Interviewer: A cysteine sits on a strand amid the hydrophobic residues of this site, on a PqqD family protein from Sphingomonas. The binder is a nanobody, numbered sequentially along its chain.

The target is: MPAAMASIRYVRAKELLEAKLGDELVALDVEGGHCFGFNAVAADIWQLLDRPIAFDALHHALTGQYEVDADECRAELRSCLADLEAQGLVRIVSGDG

The starting nanobody is: QVQLVESGGGLVQAGGSLRLSCAASGRTESIVFDGWFRQAPGKEREFVAAIIPSPGMTYYADSVKGRFTISRDNAKNTVYLQMNSLKPEDTAVYYCAAFVGFGGRRPVGGFDYWGQGTQVTVSS

How does it meet that cysteine?

Designer: Binder residues F33 in CDR1 and F99 in CDR3 both lie against it, the target's C35. Further along CDR3, G109 pairs backbones with target G37, and P107 and V108 reach the helices. All structures and binding effects here are computed, not measured.

Interviewer: What happens with S to H at position 54 and F to M at position 102?

Designer: S54 in CDR2 grazes target L21, and F102 in CDR3 brushes G37 and F38. Computed binding stays about level, so the start remains the parent. Histidine still only skims L21, while methionine settles against G37. Both positions seem peripheral.

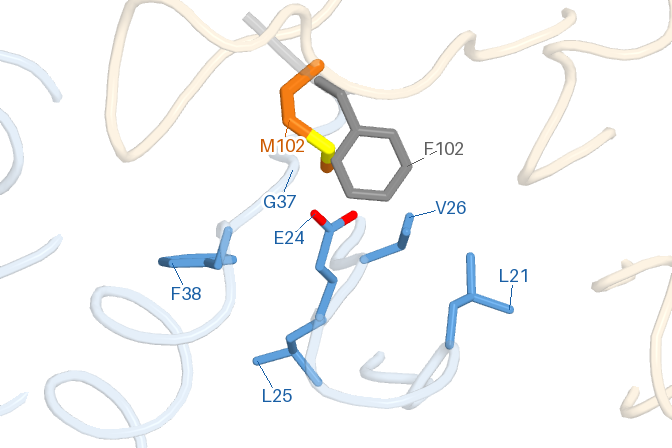
F to M at position 102 near target G37 and F38, with the old side chain gray, the new one orange and target residues blue. Throughout, dashed lines are the polar contacts of just the one model drawn; the text follows the consensus of the predictions, so the two can differ.

Interviewer: And F to W at position 33 with G to L at position 109?

Designer: F33 covers target V26, A27, L28 and C35, and G109 makes the backbone bond to G37. The pair is predicted to diminish binding and is dropped. No reliable pose emerges. Both substitutions add bulk at close contacts, so either might crowd the interface.

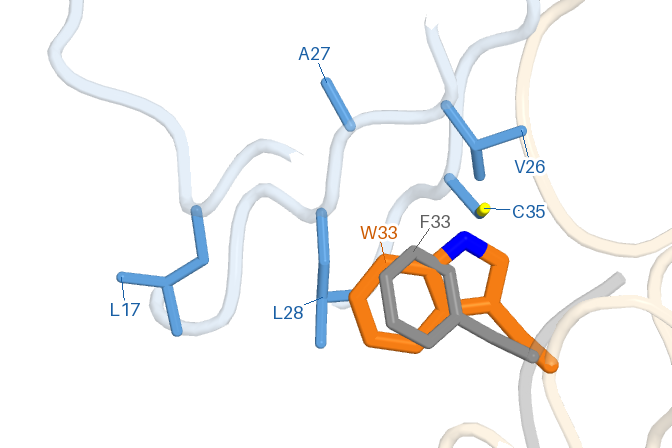
F to W at position 33, with target V26, L28 and C35.

Interviewer: What about F to N at position 33, F to E at position 102 and P to K at position 107?

Designer: Besides those phenylalanine contacts, this involves P107, which touches target C80 and pairs backbones with N39. Computed binding goes down, and the parent stays. The placement is uncertain, but swapping nonpolar side chains for polar ones plausibly sacrifices hydrophobic burial.

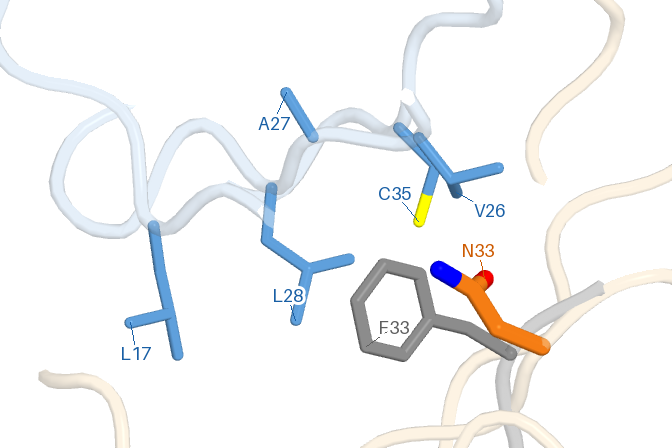
F to N at position 33, with target V26, A27, L28 and C35.

Interviewer: Take V to I at position 32 and V to I at position 108.

Designer: V32 in CDR1 rests on target V26, and V108 on F36, F38 and L84. Predicted binding is essentially unchanged, and neither is kept. The chemistry is conservative, though the pose is too uncertain to show where the extra carbons go.

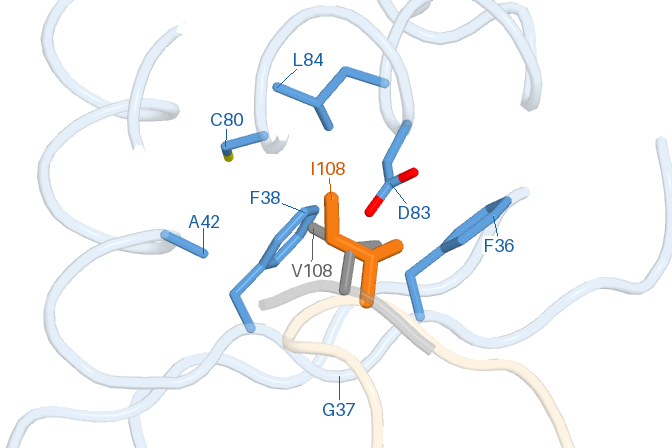
V to I at position 108, with target F36, F38 and L84.

Interviewer: How about F to P at position 33, Y to E at position 59 and V to L at position 108?

Designer: F33 and V108 hold their hydrophobic patches, and Y59 in CDR2 leans on target L17. This design is expected to hurt binding and is set aside. It has no dependable pose. Losing aromatic surface could be responsible, but the substitutions cannot be separated.

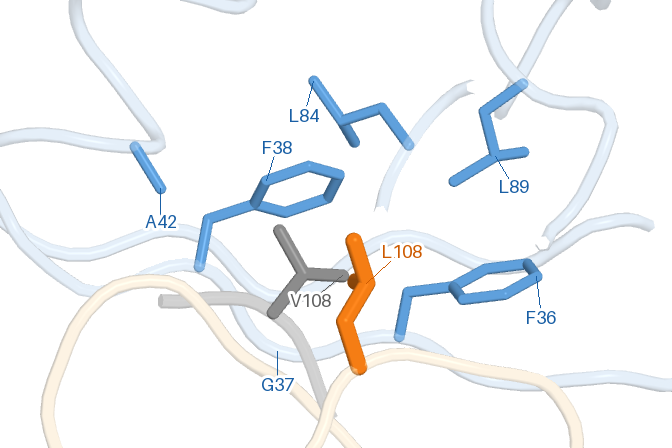
V to L at position 108, with target F36, F38 and L84.

Interviewer: What does P to V at position 107 do alone?

Designer: The proline contacts target C80 and the N39 backbone. Computed binding hardly moves, so the parent stands. Valine lies against F38 and L84, while binder R106 takes over the N39 backbone bond and forms a salt bridge with target E76. The loop appears to trade one set of contacts for a comparable one.

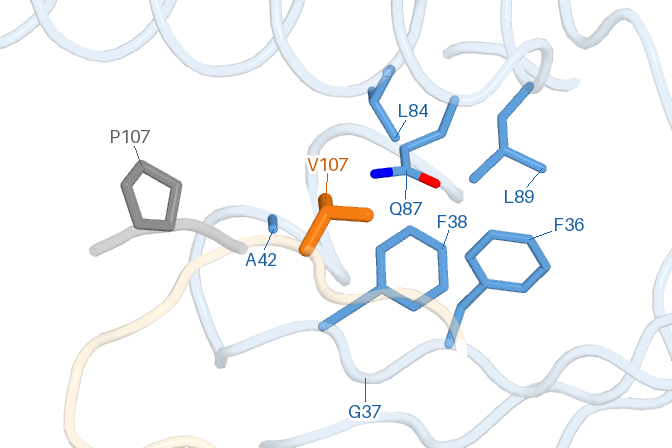
P to V at position 107, with the old binder overlaid on the new pose near target F38 and L84.

Interviewer: And V to N at position 32 with F to S at position 99?

Designer: V32 touches target V26, and F99 spans L28, G33, H34 and C35. Together they are predicted to diminish binding and are discarded. There is no trustworthy pose, but small polar residues would probably cover that surface poorly.

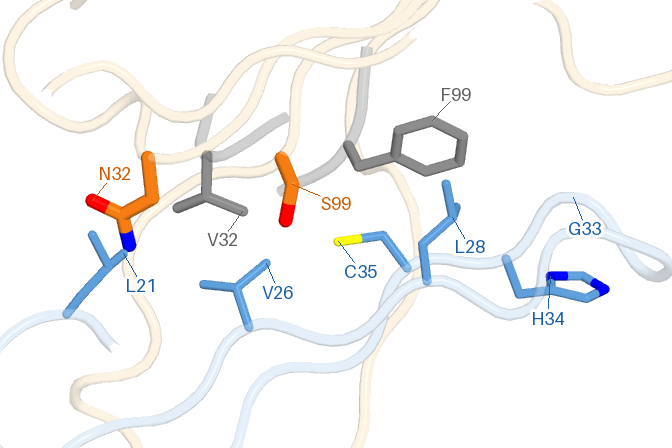
F to S at position 99 and V to N at position 32, with target V26, L28 and C35.

Interviewer: What about G to P at position 109 by itself?

Designer: That glycine pairs with the backbone of target G37. The prediction is roughly neutral, and the parent is retained. Proline has no backbone NH to donate, so one might anticipate a cost, but the uncertain pose leaves the tie unexplained.

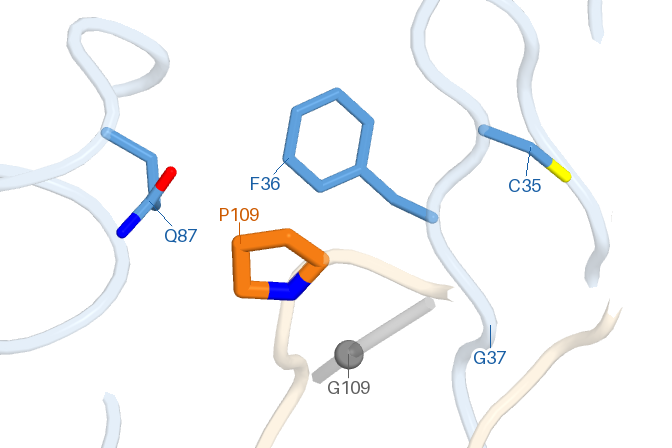
G to P at position 109, with target C35, F36, G37 and Q87.

Interviewer: Consider V to G at position 100 and R to D at position 105.

Designer: Neither CDR3 residue has a lasting contact with the target. Computed binding goes up, and this becomes the parent. G100 merely brushes target V26 and C35, and D105 makes no stable contact, so the direct contacts explain little. The loop's shape or charge may matter.

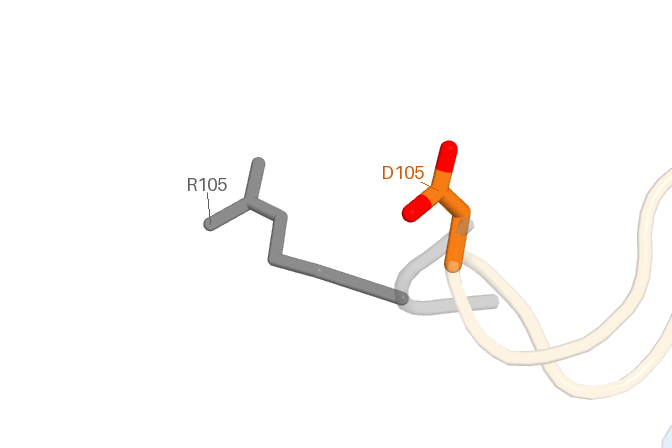
R to D at position 105, with no target residue near enough to draw.

Interviewer: From there, what about F to Y at position 33 and G to Y at position 100?

Designer: In this parent F33 spreads over target L17, E18, A19, V26, A27 and L28, while G100 skims V26 and C35. The pair is expected to hurt binding and is not kept. The pose is unresolved. A buried hydroxyl at 33 or a ring crowding position 100 could each be costly.

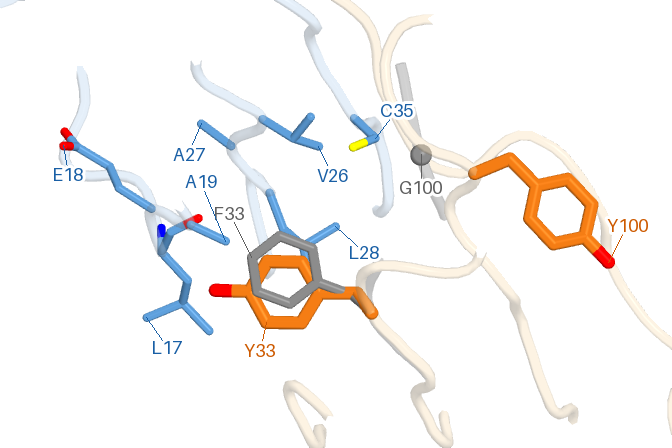
F to Y at position 33 and G to Y at position 100, overlaid on the parent's pose near target A19, V26 and C35.

Interviewer: And F to V at position 33 with G to K at position 103?

Designer: F33 has that broad footprint, whereas G103 in CDR3 has no consistent partner. Computed binding goes down, leaving the parent in place. No clear pose supports an explanation, though valine may be too small to cover the patch.

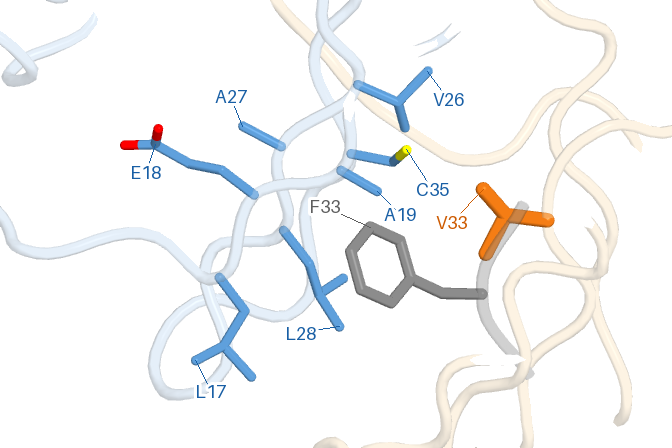
F to V at position 33, with target L17, A19, V26 and L28.

Interviewer: What comes of R to Y at position 106, G to P at position 109 and D to S at position 112?

Designer: R106 lightly touches target N39, G109 pairs with G37, and D112 grazes G33 and H34. The combination is predicted to boost binding and is carried forward. Y106 lies on helix residue C80, P109 brushes C35, F36 and Q87, and S112 skims G33. Binder P107 gains F38 and L84 and gives up its N39 backbone bond, while G104 bonds to N39. The loop seems to reseat itself, and no single substitution can take the credit.

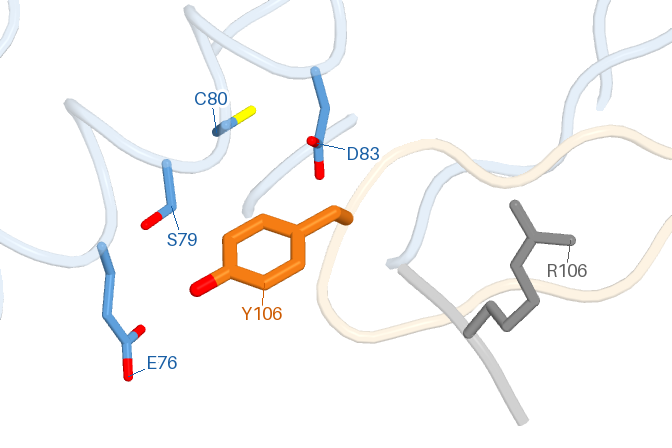
R to Y at position 106, with the old binder overlaid on the new pose near target E76, S79, C80 and D83.

Interviewer: What does P to V at position 107 do in this parent?

Designer: Here the proline sits against target F38, C80 and L84, with a backbone hydrogen bond to Q87. Computed binding goes up sharply, making this the new parent. Valine contacts F38, D83 and L84 and bonds to D83 through its backbone, and binder Y106 now pairs backbones with N39. Valine probably preserves the hydrophobic fit while freeing the backbone. The same substitution was neutral earlier, so its value evidently depends on the surrounding loop.

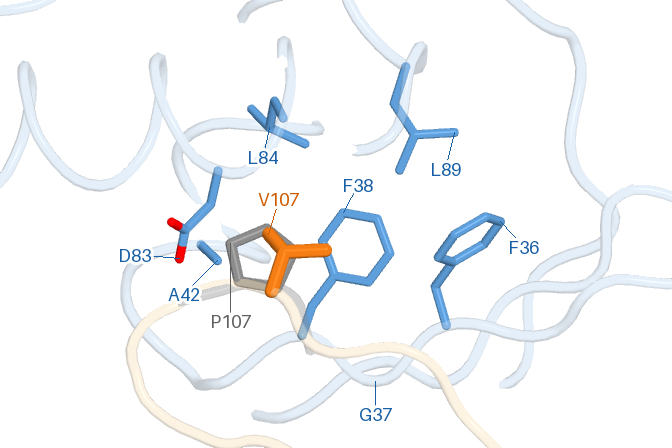
P to V at position 107, with target F38, D83 and L84.

Interviewer: How about P to V at position 53 and G to R at position 103?

Designer: P53 in CDR2 has no persistent contact, and G103 now skirts target E24, G37, F38 and N39. The pair is expected to help binding, and both are adopted. V53 still has no regular partner, but R103 forms a salt bridge with E24. Binder D105 replaces G104 in bonding to N39, and Y106 also rests against N39. The charge pairing is a plausible cause, though it is not isolated.

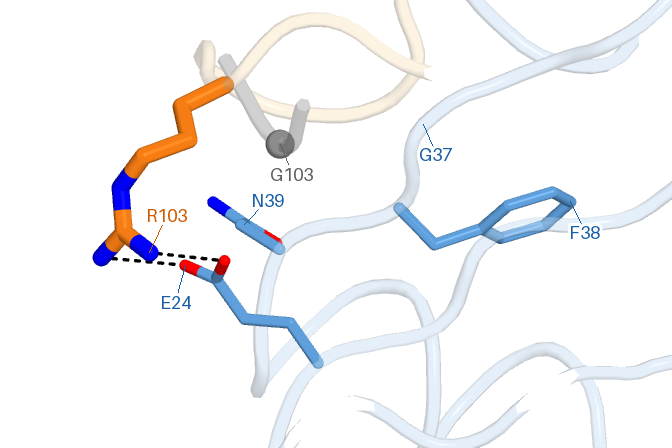
G to R at position 103, with target E24, G37, F38 and N39.

Interviewer: And F to Q at position 33 alone?

Designer: The ring covers target L17, E18, A19, V26, A27, L28 and C35. Replacing it is predicted to diminish binding greatly, so it stays. Glutamine bonds to the backbones of L17 and V26 and touches A19, but that apparently cannot replace broad aromatic packing. Farther away, binder D105 loses its bond to N39, and Y106 its packing on N39 and bond to D83.

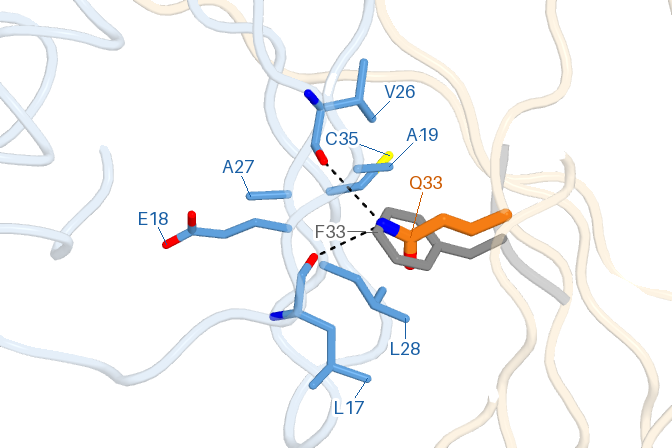
F to Q at position 33, with target L17, A19, V26 and L28.

Interviewer: What about G to I at position 104 and V to I at position 108?

Designer: G104 grazes target N39, and V108 now pairs backbones with G37. Computed binding goes down, and both are dropped. I108 keeps that pairing, while I104 finds no partner. Binder R103 gains packing, but the same D105 and Y106 contacts with N39 and D83 disappear. The loop may need glycine's flexibility at 104, although either substitution could be responsible.

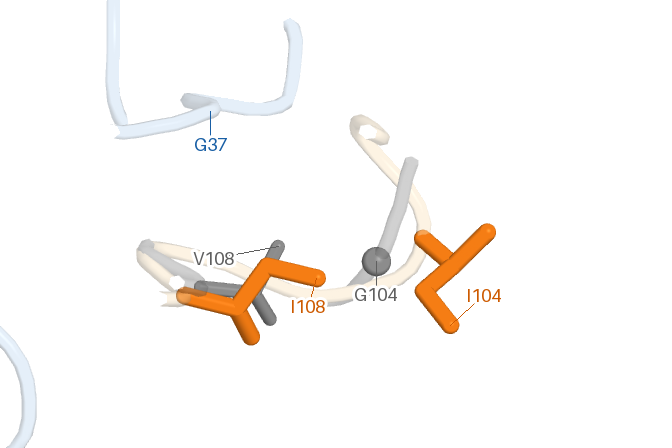
V to I at position 108 and G to I at position 104, with target G37.

Interviewer: Take G to P at position 110.

Designer: G110 in CDR3 makes a backbone hydrogen bond with target C35. The substitution is expected to hurt binding badly and is rejected. Proline lies against C35 and F36, but the bond is gone, probably because proline lacks the backbone NH. Those D105 and Y106 contacts are lost too.

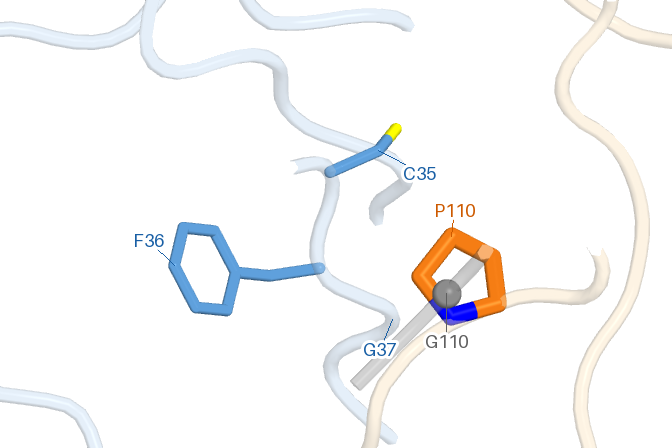
G to P at position 110, with target C35, F36 and G37.

Interviewer: And V to S at position 32, I to N at position 52 and V to L at position 108?

Designer: V32 rests on target V26, I52 in CDR2 on A19, and V108 pairs with G37. Computed binding goes down steeply, so the parent holds. S32 still meets V26 and L108 keeps the pairing, but N52 only brushes E18 and A19. Binder F33 loses C35, and D105 and Y106 lose contacts with N39. Thinner hydrophobic packing around F33 may contribute, though the leucine could as well.

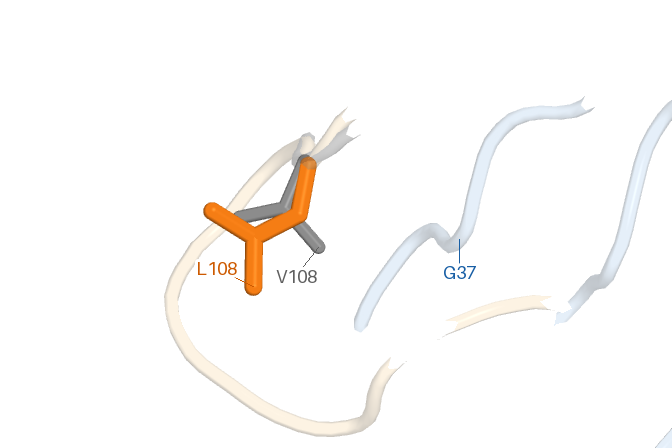
V to L at position 108, with target G37.

Interviewer: What about V to P at position 107?

Designer: V107 contacts target F38, D83 and L84, with its backbone bond to D83. This reversal is predicted to diminish binding strongly and is not kept. Proline still packs, on F38, A42, C80 and L84, but binder Y106 loses its backbone bonds to N39 and D83, and G104 replaces D105 at N39. This suggests that valine's advantage here lies in the loop geometry it allows.

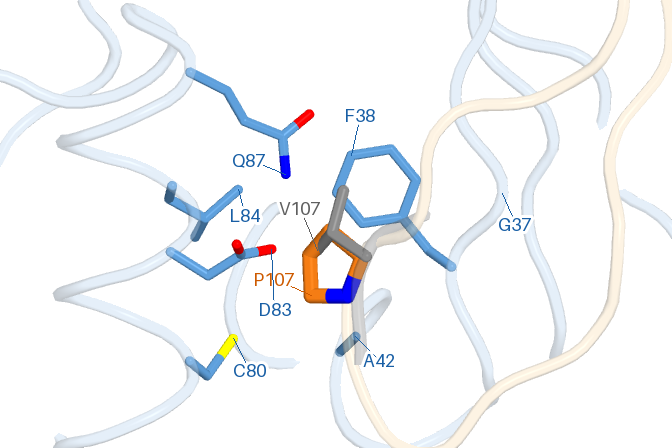
V to P at position 107, with target F38, A42, C80 and L84.

Interviewer: Which design comes out best overall?

Designer: The one that gained V53 and R103, which also carries G100, D105, Y106, V107, P109 and S112. It is predicted to bind far better than the start, with a confidently modelled interface.

Its sequence is: QVQLVESGGGLVQAGGSLRLSCAASGRTESIVFDGWFRQAPGKEREFVAAIIVSPGMTYYADSVKGRFTISRDNAKNTVYLQMNSLKPEDTAVYYCAAFGGFRGDYVVPGFSYWGQGTQVTVSS

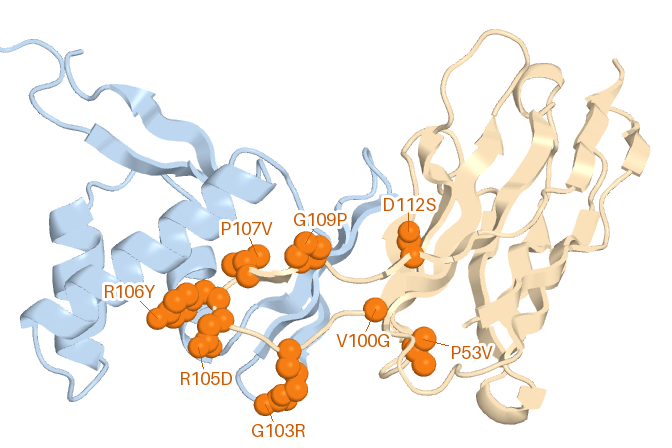
The whole final complex, with the target pale blue, the binder pale orange and side chains that differ from the start as orange spheres.

Interviewer: So what does this target want from a binder?

Designer: The predictions favor hydrophobic cover on its strands: phenylalanine at binder position 33 over target L17, A19, V26, L28 and C35, supported by V32, I52, Y59 and F99. They also favor a CDR3 backbone that pairs with the target, Y106 with N39, V108 with G37 and G110 with C35. Toward the helices, the preferred design sets tyrosine at 106 against E76, S79 and C80, and valine at 107 against F38 and L84. Polar partners at the rim, R103 for E24 and D105 for N39, fit as well, though neither is isolated.

The predictions argue against trading the ring at 33 for a polar side chain, and against proline at 110 or, in the final loop, at 107. Less certainly, they discourage bulk at 100 and 104 and polar residues at 32, 52 and 99.